A binder for this transposase must cover a chemically mixed surface. Bulky tryptophans lie among small serines and alanines, charged side chains and backbone groups available for hydrogen bonding. The problem is to bury the greasy parts without stranding the polar ones.

The target sequence: MGPEQASELQRRYARRAGPIGLTVEELDFEHFPAKNGFPGIPVKAWIRFPNCAELVDGEVYAWTAKAVEVTWKDGPVTYRTWVWSSAVTRREEMMDRNLGERVKRDSNTE

The starting design, a 65-residue minibinder with three helices: MSEEARKKLNELMEKFKAMKEAVRNGEATLEAPEALNKEQEATFKSLGLTPDQKQEFGYLVVFHV

All structures and effects on binding here are a model's predictions, and none was measured. Each mutant was built on the best design so far, the working design, and compared with it. Substituted residues belong to the binder, and the partners they touch belong to the target.

## Phe16Gln

In helix 1, Phe16 rested against the target's Ser86. Phe16Gln was predicted to destabilize the complex severely. No reliable pose emerged, so the cause is uncertain, though the ring may support the binder's fold as well as the interface.

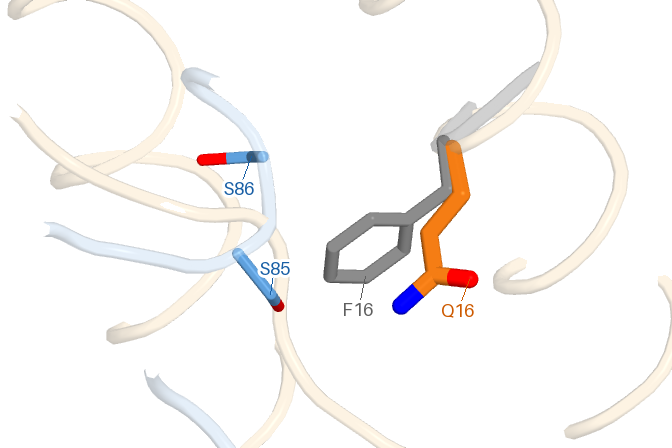
Phe16Gln, overlaid on the earlier pose near Ser85 and Ser86, with the old side chain gray, the new one orange and target residues blue. Throughout, dashed lines are the polar contacts of just the one model drawn; some don't hold up in repeat predictions, and the text doesn't count them.

## Leu30Pro

Leu30Pro altered the start of helix 2, where leucine touched Trp46 and Ala53. The model predicted a large stabilization, and this became the working design. Proline lay against Arg48 and Ala53. It suits the first turn of a helix, and its rigidity may have steadied this corner.

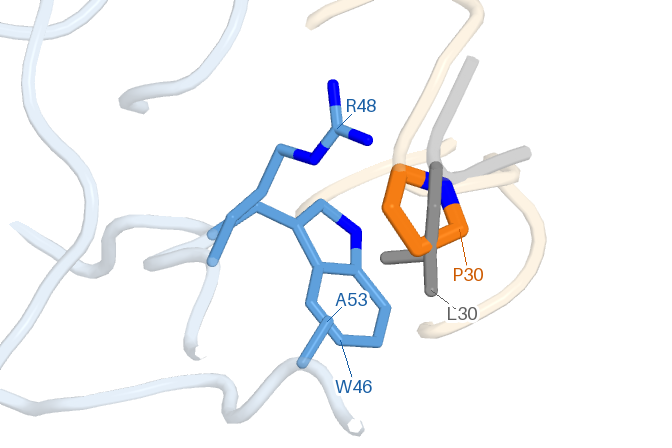
Leu30Pro with the target's Trp46, Arg48 and Ala53.

## Gly58Phe

Gly58, in helix 3, only grazed Thr64 and Ala65. Gly58Phe strongly destabilized the modelled complex. The ring reached Trp63, Thr64, Ala65, Val68 and Ser85, but the binder's Gln40, Phe44 and Val62 each lost packing. It probably wedged the surfaces apart.

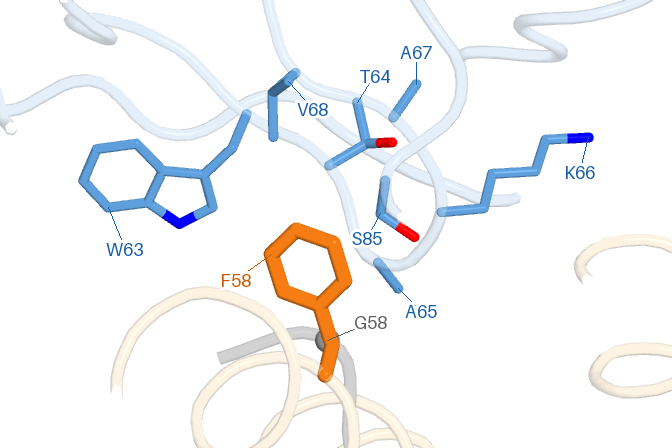
Gly58Phe beside target residues Trp63 through Val68 and Ser85.

## Gln40Glu

Gln40 hydrogen-bonded to the backbone of Ala65 and leaned on Lys66. With Gln40Glu, predicted stability was essentially unchanged, and the working design stayed. Glutamate kept the Lys66 contact but lost the hydrogen bond, perhaps compensating through attraction to the lysine.

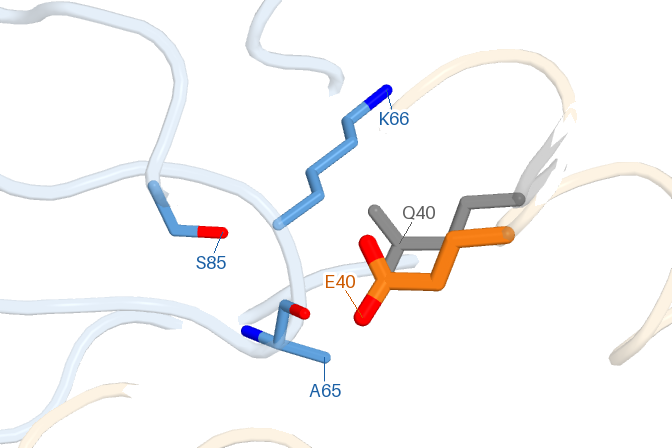
Gln40Glu with the target's Ala65, Lys66 and Ser85.

## His64Phe

His64Phe changed a residue that brushed Leu99. It made no appreciable difference to predicted stability and was not kept. Phenylalanine merely skimmed Arg90, suggesting a peripheral position.

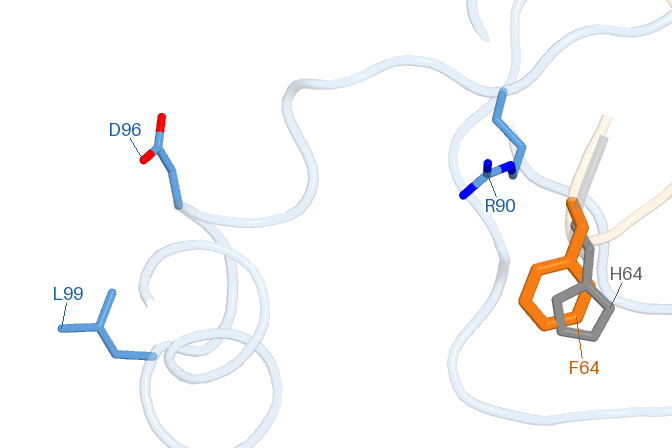
His64Phe near the target's Arg90, Asp96 and Leu99.

## Glu34Arg

Glu34 sat near another negative charge, the target's Glu26, and Glu34Arg reversed its sign. The substitution was predicted to destabilize the complex. Arginine formed a salt bridge with Glu26 and packed against Trp84, so these contacts do not explain the setback.

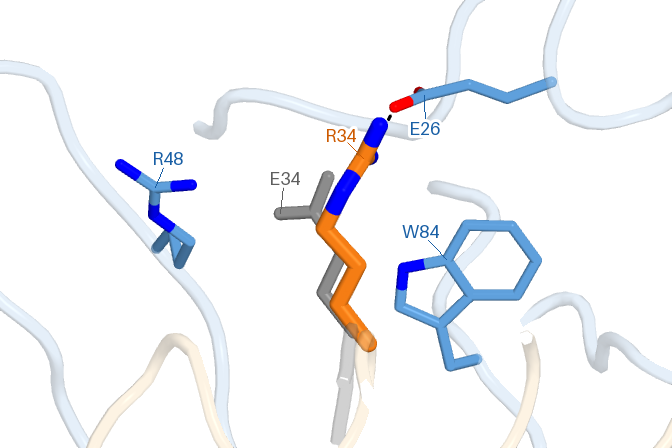
Glu34Arg with the target's Glu26, Arg48 and Trp84.

## Val23Ile and Thr29Ser

Val23 contacted Trp46 and Ala87, while Thr29, in a loop, had no consistent partner. Together, Val23Ile and Thr29Ser stabilized the predicted complex and were carried forward. Isoleucine also reached Thr89, serine grazed Trp46, and the binder's Lys20 gained a backbone hydrogen bond with Thr89. Fuller hydrophobic packing is a plausible reason, though neither substitution was tested alone.

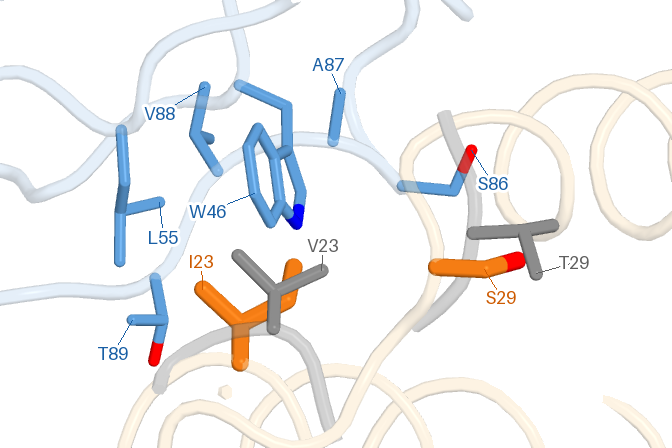
Val23Ile and Thr29Ser with the target's Trp46, Leu55 and Ser86 through Thr89.

## Met19Gln, Pro30Ile and Val65Leu

This mutant combined Met19Gln, Pro30Ile and Val65Leu. Met19 had brushed Ser86, Pro30 now rested on Trp46 and Ala53, and Val65 had no regular partner. The prediction was a less stable complex. Gln19 touched Ser86, Ile30 met Trp46 and Arg48, and Leu65 stayed unengaged. The pose shifted, costing the binder's Phe16 its contact and Lys20 hydrogen bonds, possibly because the rigid proline was gone.

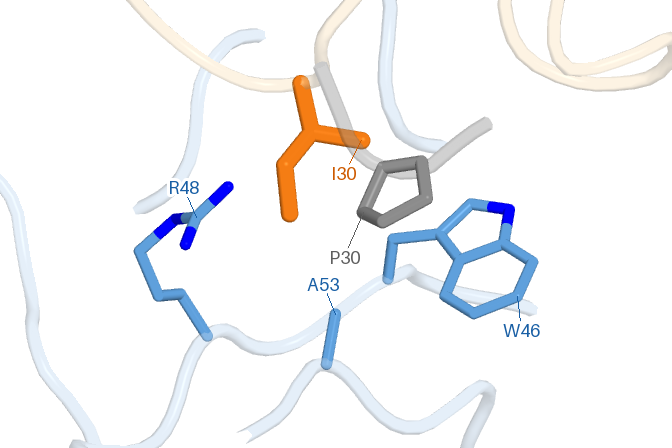
Pro30Ile with the target's Trp46, Arg48 and Ala53.

## Lys20Glu, Ile23Asn and Glu31Lys

Lys20 hydrogen-bonded with Ser85, Val88 and Thr89, Ile23 packed against Trp46, Ala87 and Thr89, and Glu31 grazed Arg48. Introducing Lys20Glu, Ile23Asn and Glu31Lys brought a steep predicted loss of stability. Glu20 kept only its packing on Thr89, Asn23 traded hydrophobic contacts for a hydrogen bond to Trp46, and Lys31 had no steady partner. Helix 1 apparently lost much of its grip: unlike lysine, glutamate cannot donate to backbone carbonyls.

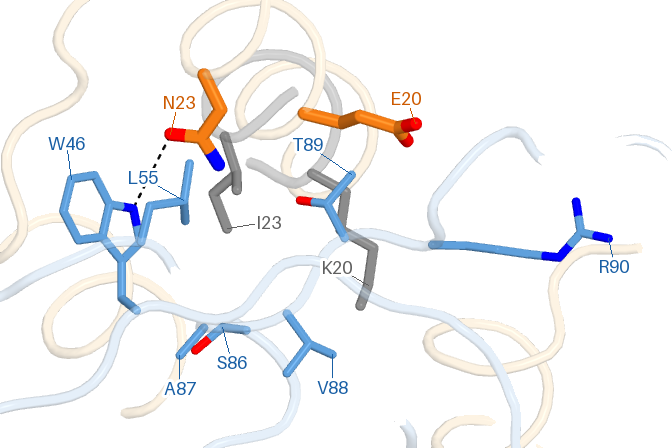
Ile23Asn and Lys20Glu with the target's Trp46, Leu55 and Ser86 through Arg90.

## Asn37Glu and Tyr59Ser

Asn37Glu changed a residue lying against Trp84, and Tyr59Ser one that skimmed Trp63. The pair was predicted to be highly destabilizing. Glu37 retained Trp84 and added a salt bridge to Lys66, while Ser59 still skimmed Trp63. However, the binder's Gln40 lost its packing on Lys66, and Phe44 slipped off the target's Phe32. The new bridge may have come at its neighbors' expense.

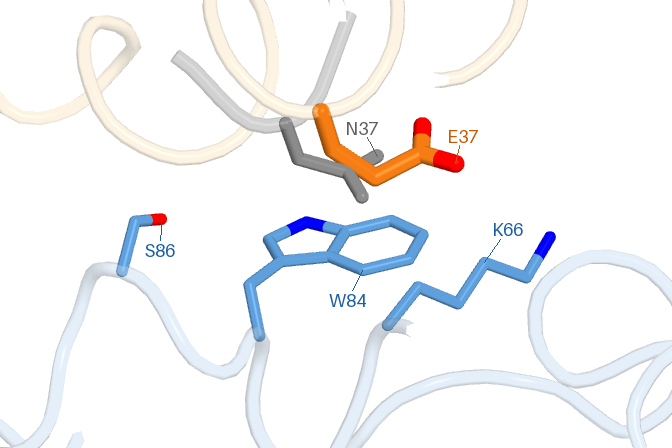
Asn37Glu with the target's Lys66, Trp84 and Ser86.

## Arg24Met and Pro30Arg

Arg24 hydrogen-bonded to Thr89, and Pro30 contacted Trp46 and Ala53. With Arg24Met and Pro30Arg, the complex was expected to be far less stable. Met24 packed against Lys44 and Thr89 without the hydrogen bond. Arg30 kept Ala53 but brought positive charge close to Arg48. Repulsion and the missing bond could both have contributed.

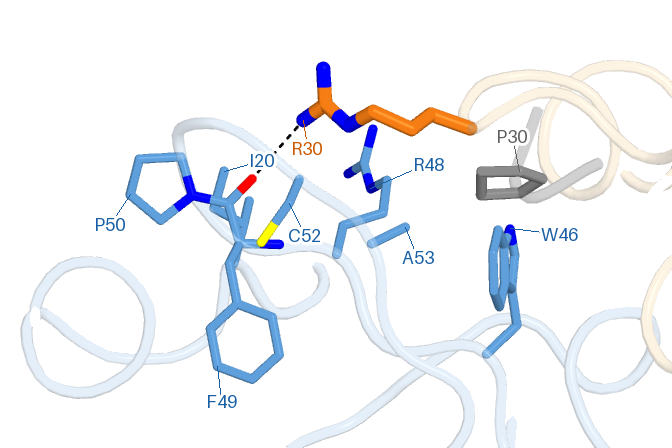
Pro30Arg among target residues including Trp46, Arg48 and Ala53.

## Arg24Lys and Leu36Met

Arg24Lys replaced the same Thr89 partner, while Leu36Met changed a residue touching Ser86. These conservative substitutions were predicted to destabilize the complex. Methionine maintained its contact, but lysine only brushed Thr89 and Arg90. Positive charge alone seems unable to replace arginine's reach and bonding geometry, although methionine may share the blame.

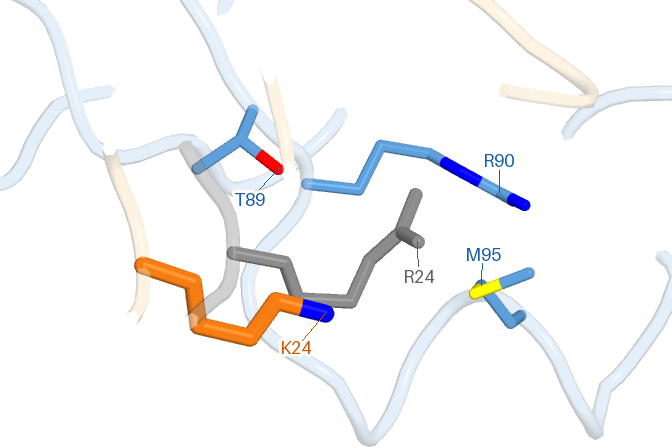
Arg24Lys near the target's Thr89, Arg90 and Met95.

## Phe16His, Asn37Phe and Glu41Gln

Phe16 touched Ser86, Asn37 touched Trp84, and Glu41 formed a salt bridge with Lys66. Phe16His, Asn37Phe and Glu41Gln together sharply destabilized the modelled complex. His16 still met Ser86 and Phe37 contacted Lys66 and Trp84, but Gln41 only grazed Phe32. Replacing the lysine's charged partner with a nearby greasy ring was probably a poor exchange.

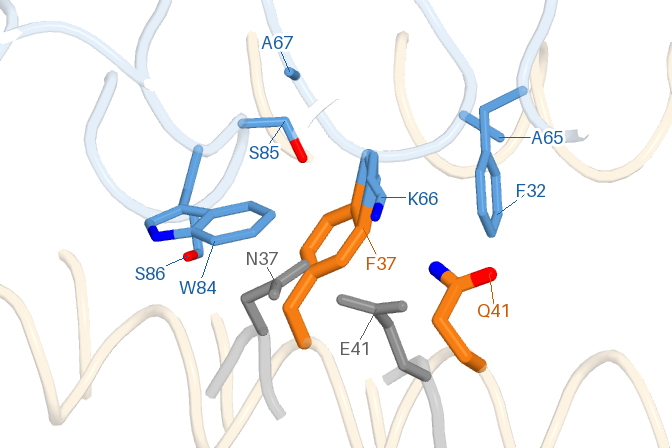
Asn37Phe and Glu41Gln among target residues including Phe32, Lys66 and Trp84.

## Arg24Gln and Glu34Gln

Arg24Gln and Glu34Gln neutralized the arginine bonded to Thr89 and the glutamate near Glu26. Predicted stability fell substantially. Gln24 packed against Thr89 and hydrogen-bonded to the backbone of Arg90 instead, while Gln34 brushed Trp84. The original Thr89 bond may matter, but the two effects cannot be separated.

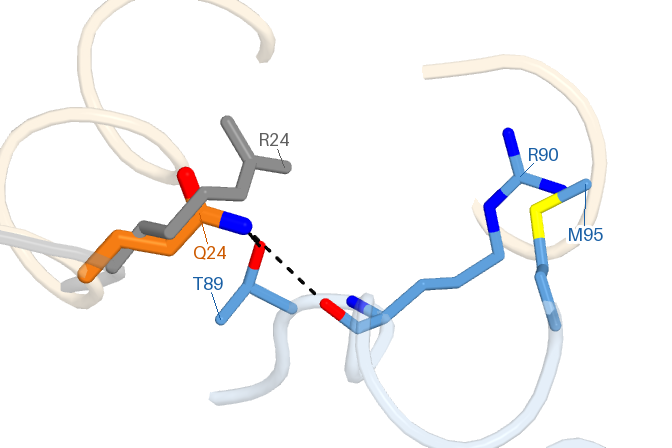
Arg24Gln near the target's Thr89, Arg90 and Met95.

## Glu34Asp and Leu36Asp

Glu34Asp shortened the acid near Glu26, and Leu36Asp replaced a hydrophobic contact with Ser86. A major destabilization was predicted. With no trustworthy pose, the reason is speculative, but aspartate is costly to bury and unfavorable within helices.

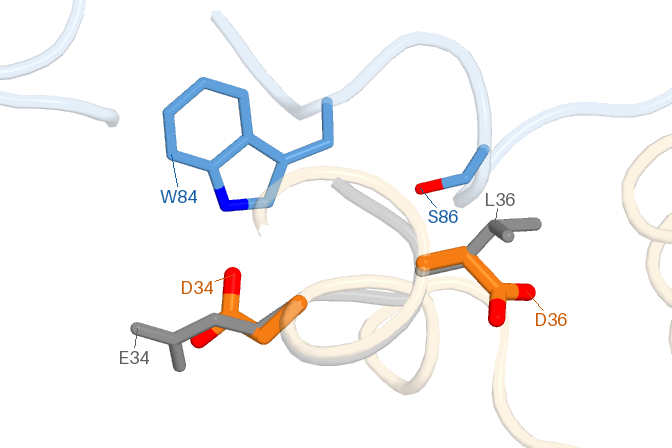
Glu34Asp and Leu36Asp overlaid on the earlier pose, near the target's Trp84 and Ser86.

## Asn37Tyr, Tyr59Trp and Val62Gly

Asn37 lay against Trp84, Tyr59 grazed Trp63, and Val62 packed against that same ring. The combination of Asn37Tyr, Tyr59Trp and Val62Gly was predicted to leave the complex much less stable. The model could not place it confidently. Crowding from larger rings or lost packing at the glycine might be responsible.

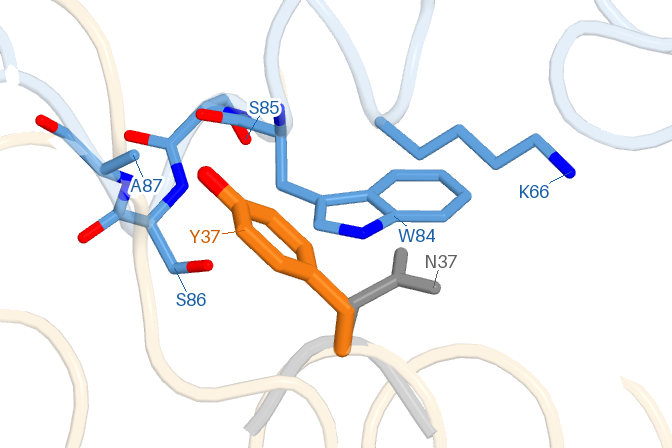
Asn37Tyr overlaid on the earlier pose, near the target's Lys66 and Trp84 through Ala87.

## Pro33Ala, Gln55Met and Val62Leu

The binder's Pro33 touched Ser86 and Ala87, with a backbone hydrogen bond to the serine. Gln55 met Lys35, and Val62 met Trp63. Pro33Ala, Gln55Met and Val62Leu were predicted to stabilize the complex, giving a new working design.

Ala33 preserved proline's contacts, Met55 added Thr64, and Leu62 spread across Ile41, Trp63 and Val68. Elsewhere in the binder, Glu27 gained a backbone hydrogen bond with Trp46, Glu31 a salt bridge with Arg48, and Lys54 contact with Phe32, although Lys20 lost its Thr89 bond. Better filling of the hydrophobic patch probably helped, but the credit belongs to the set.

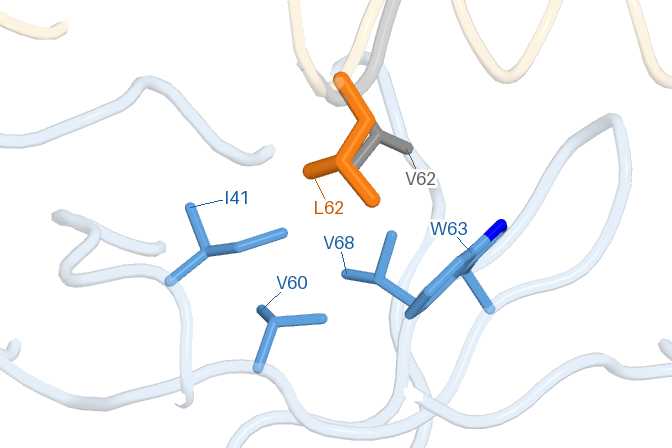
Val62Leu with the target's Ile41, Val60, Trp63 and Val68.

## Lys54Tyr and Gly58Ala

Lys54Tyr changed a residue resting on Phe32, and Gly58Ala one that skimmed Ala65. The model predicted destabilization. Both new side chains packed against Ala65, and tyrosine retained Phe32, but the binder's Phe44 lost Phe32 and Leu62 lost Val68. As with Gly58Phe, added bulk seems to have displaced existing contacts.

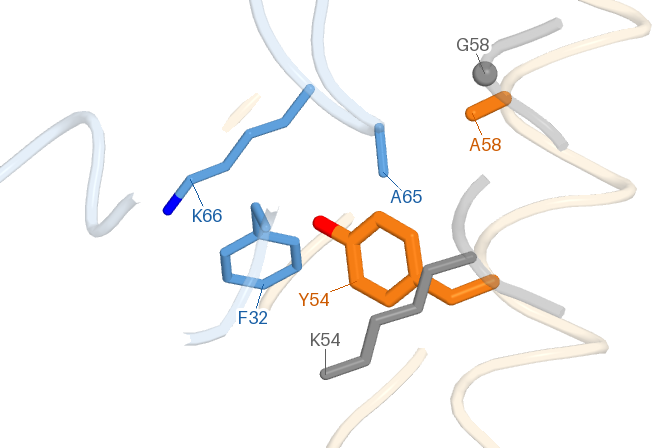
Lys54Tyr and Gly58Ala with the target's Phe32, Ala65 and Lys66.

## What this target wants

The best design carried Val23Ile, Thr29Ser, Leu30Pro, Pro33Ala, Gln55Met and Val62Leu. It had a confidently modelled interface and was predicted to form a far more stable complex than the starting design.

Its sequence: MSEEARKKLNELMEKFKAMKEAIRNGEASPEAAEALNKEQEATFKSLGLTPDQKMEFGYLVLFHV

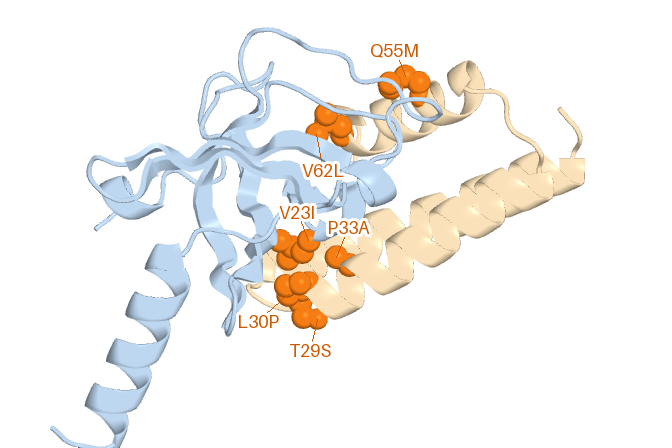
The final complex, with the target pale blue, the binder pale orange and side chains that differ from the start as orange spheres.

The predictions favor a binder anchored along the target's Ser86 to Thr89. It uses Phe16 and Leu36 for packing, a small residue at 33, hydrophobic Ile23 reaching Trp46, and Lys20 and Arg24 as hydrogen-bond donors. Proline at 30 was the clearest single gain. On the other side, the binder's Leu62 and Phe63 cover the target's Ile41 and Trp63, Phe44 meets Phe32, and Met55 reaches Lys35 and Thr64. Binder glutamates 31 and 34 pair with Arg48, and Glu41 with Lys66, while modestly sized Asn37 fits against Trp84. Many of these preferences rest on combined substitutions or modelled contacts alone.

The predictions argue against bulk at binder position 58, polar replacements at 16 and 23, aspartate at 36, and positive charge at 30 or 34 near the target's Arg48. They favor filling space while preserving neighboring contacts, since an extra ring or salt bridge often accompanied a less stable modelled complex.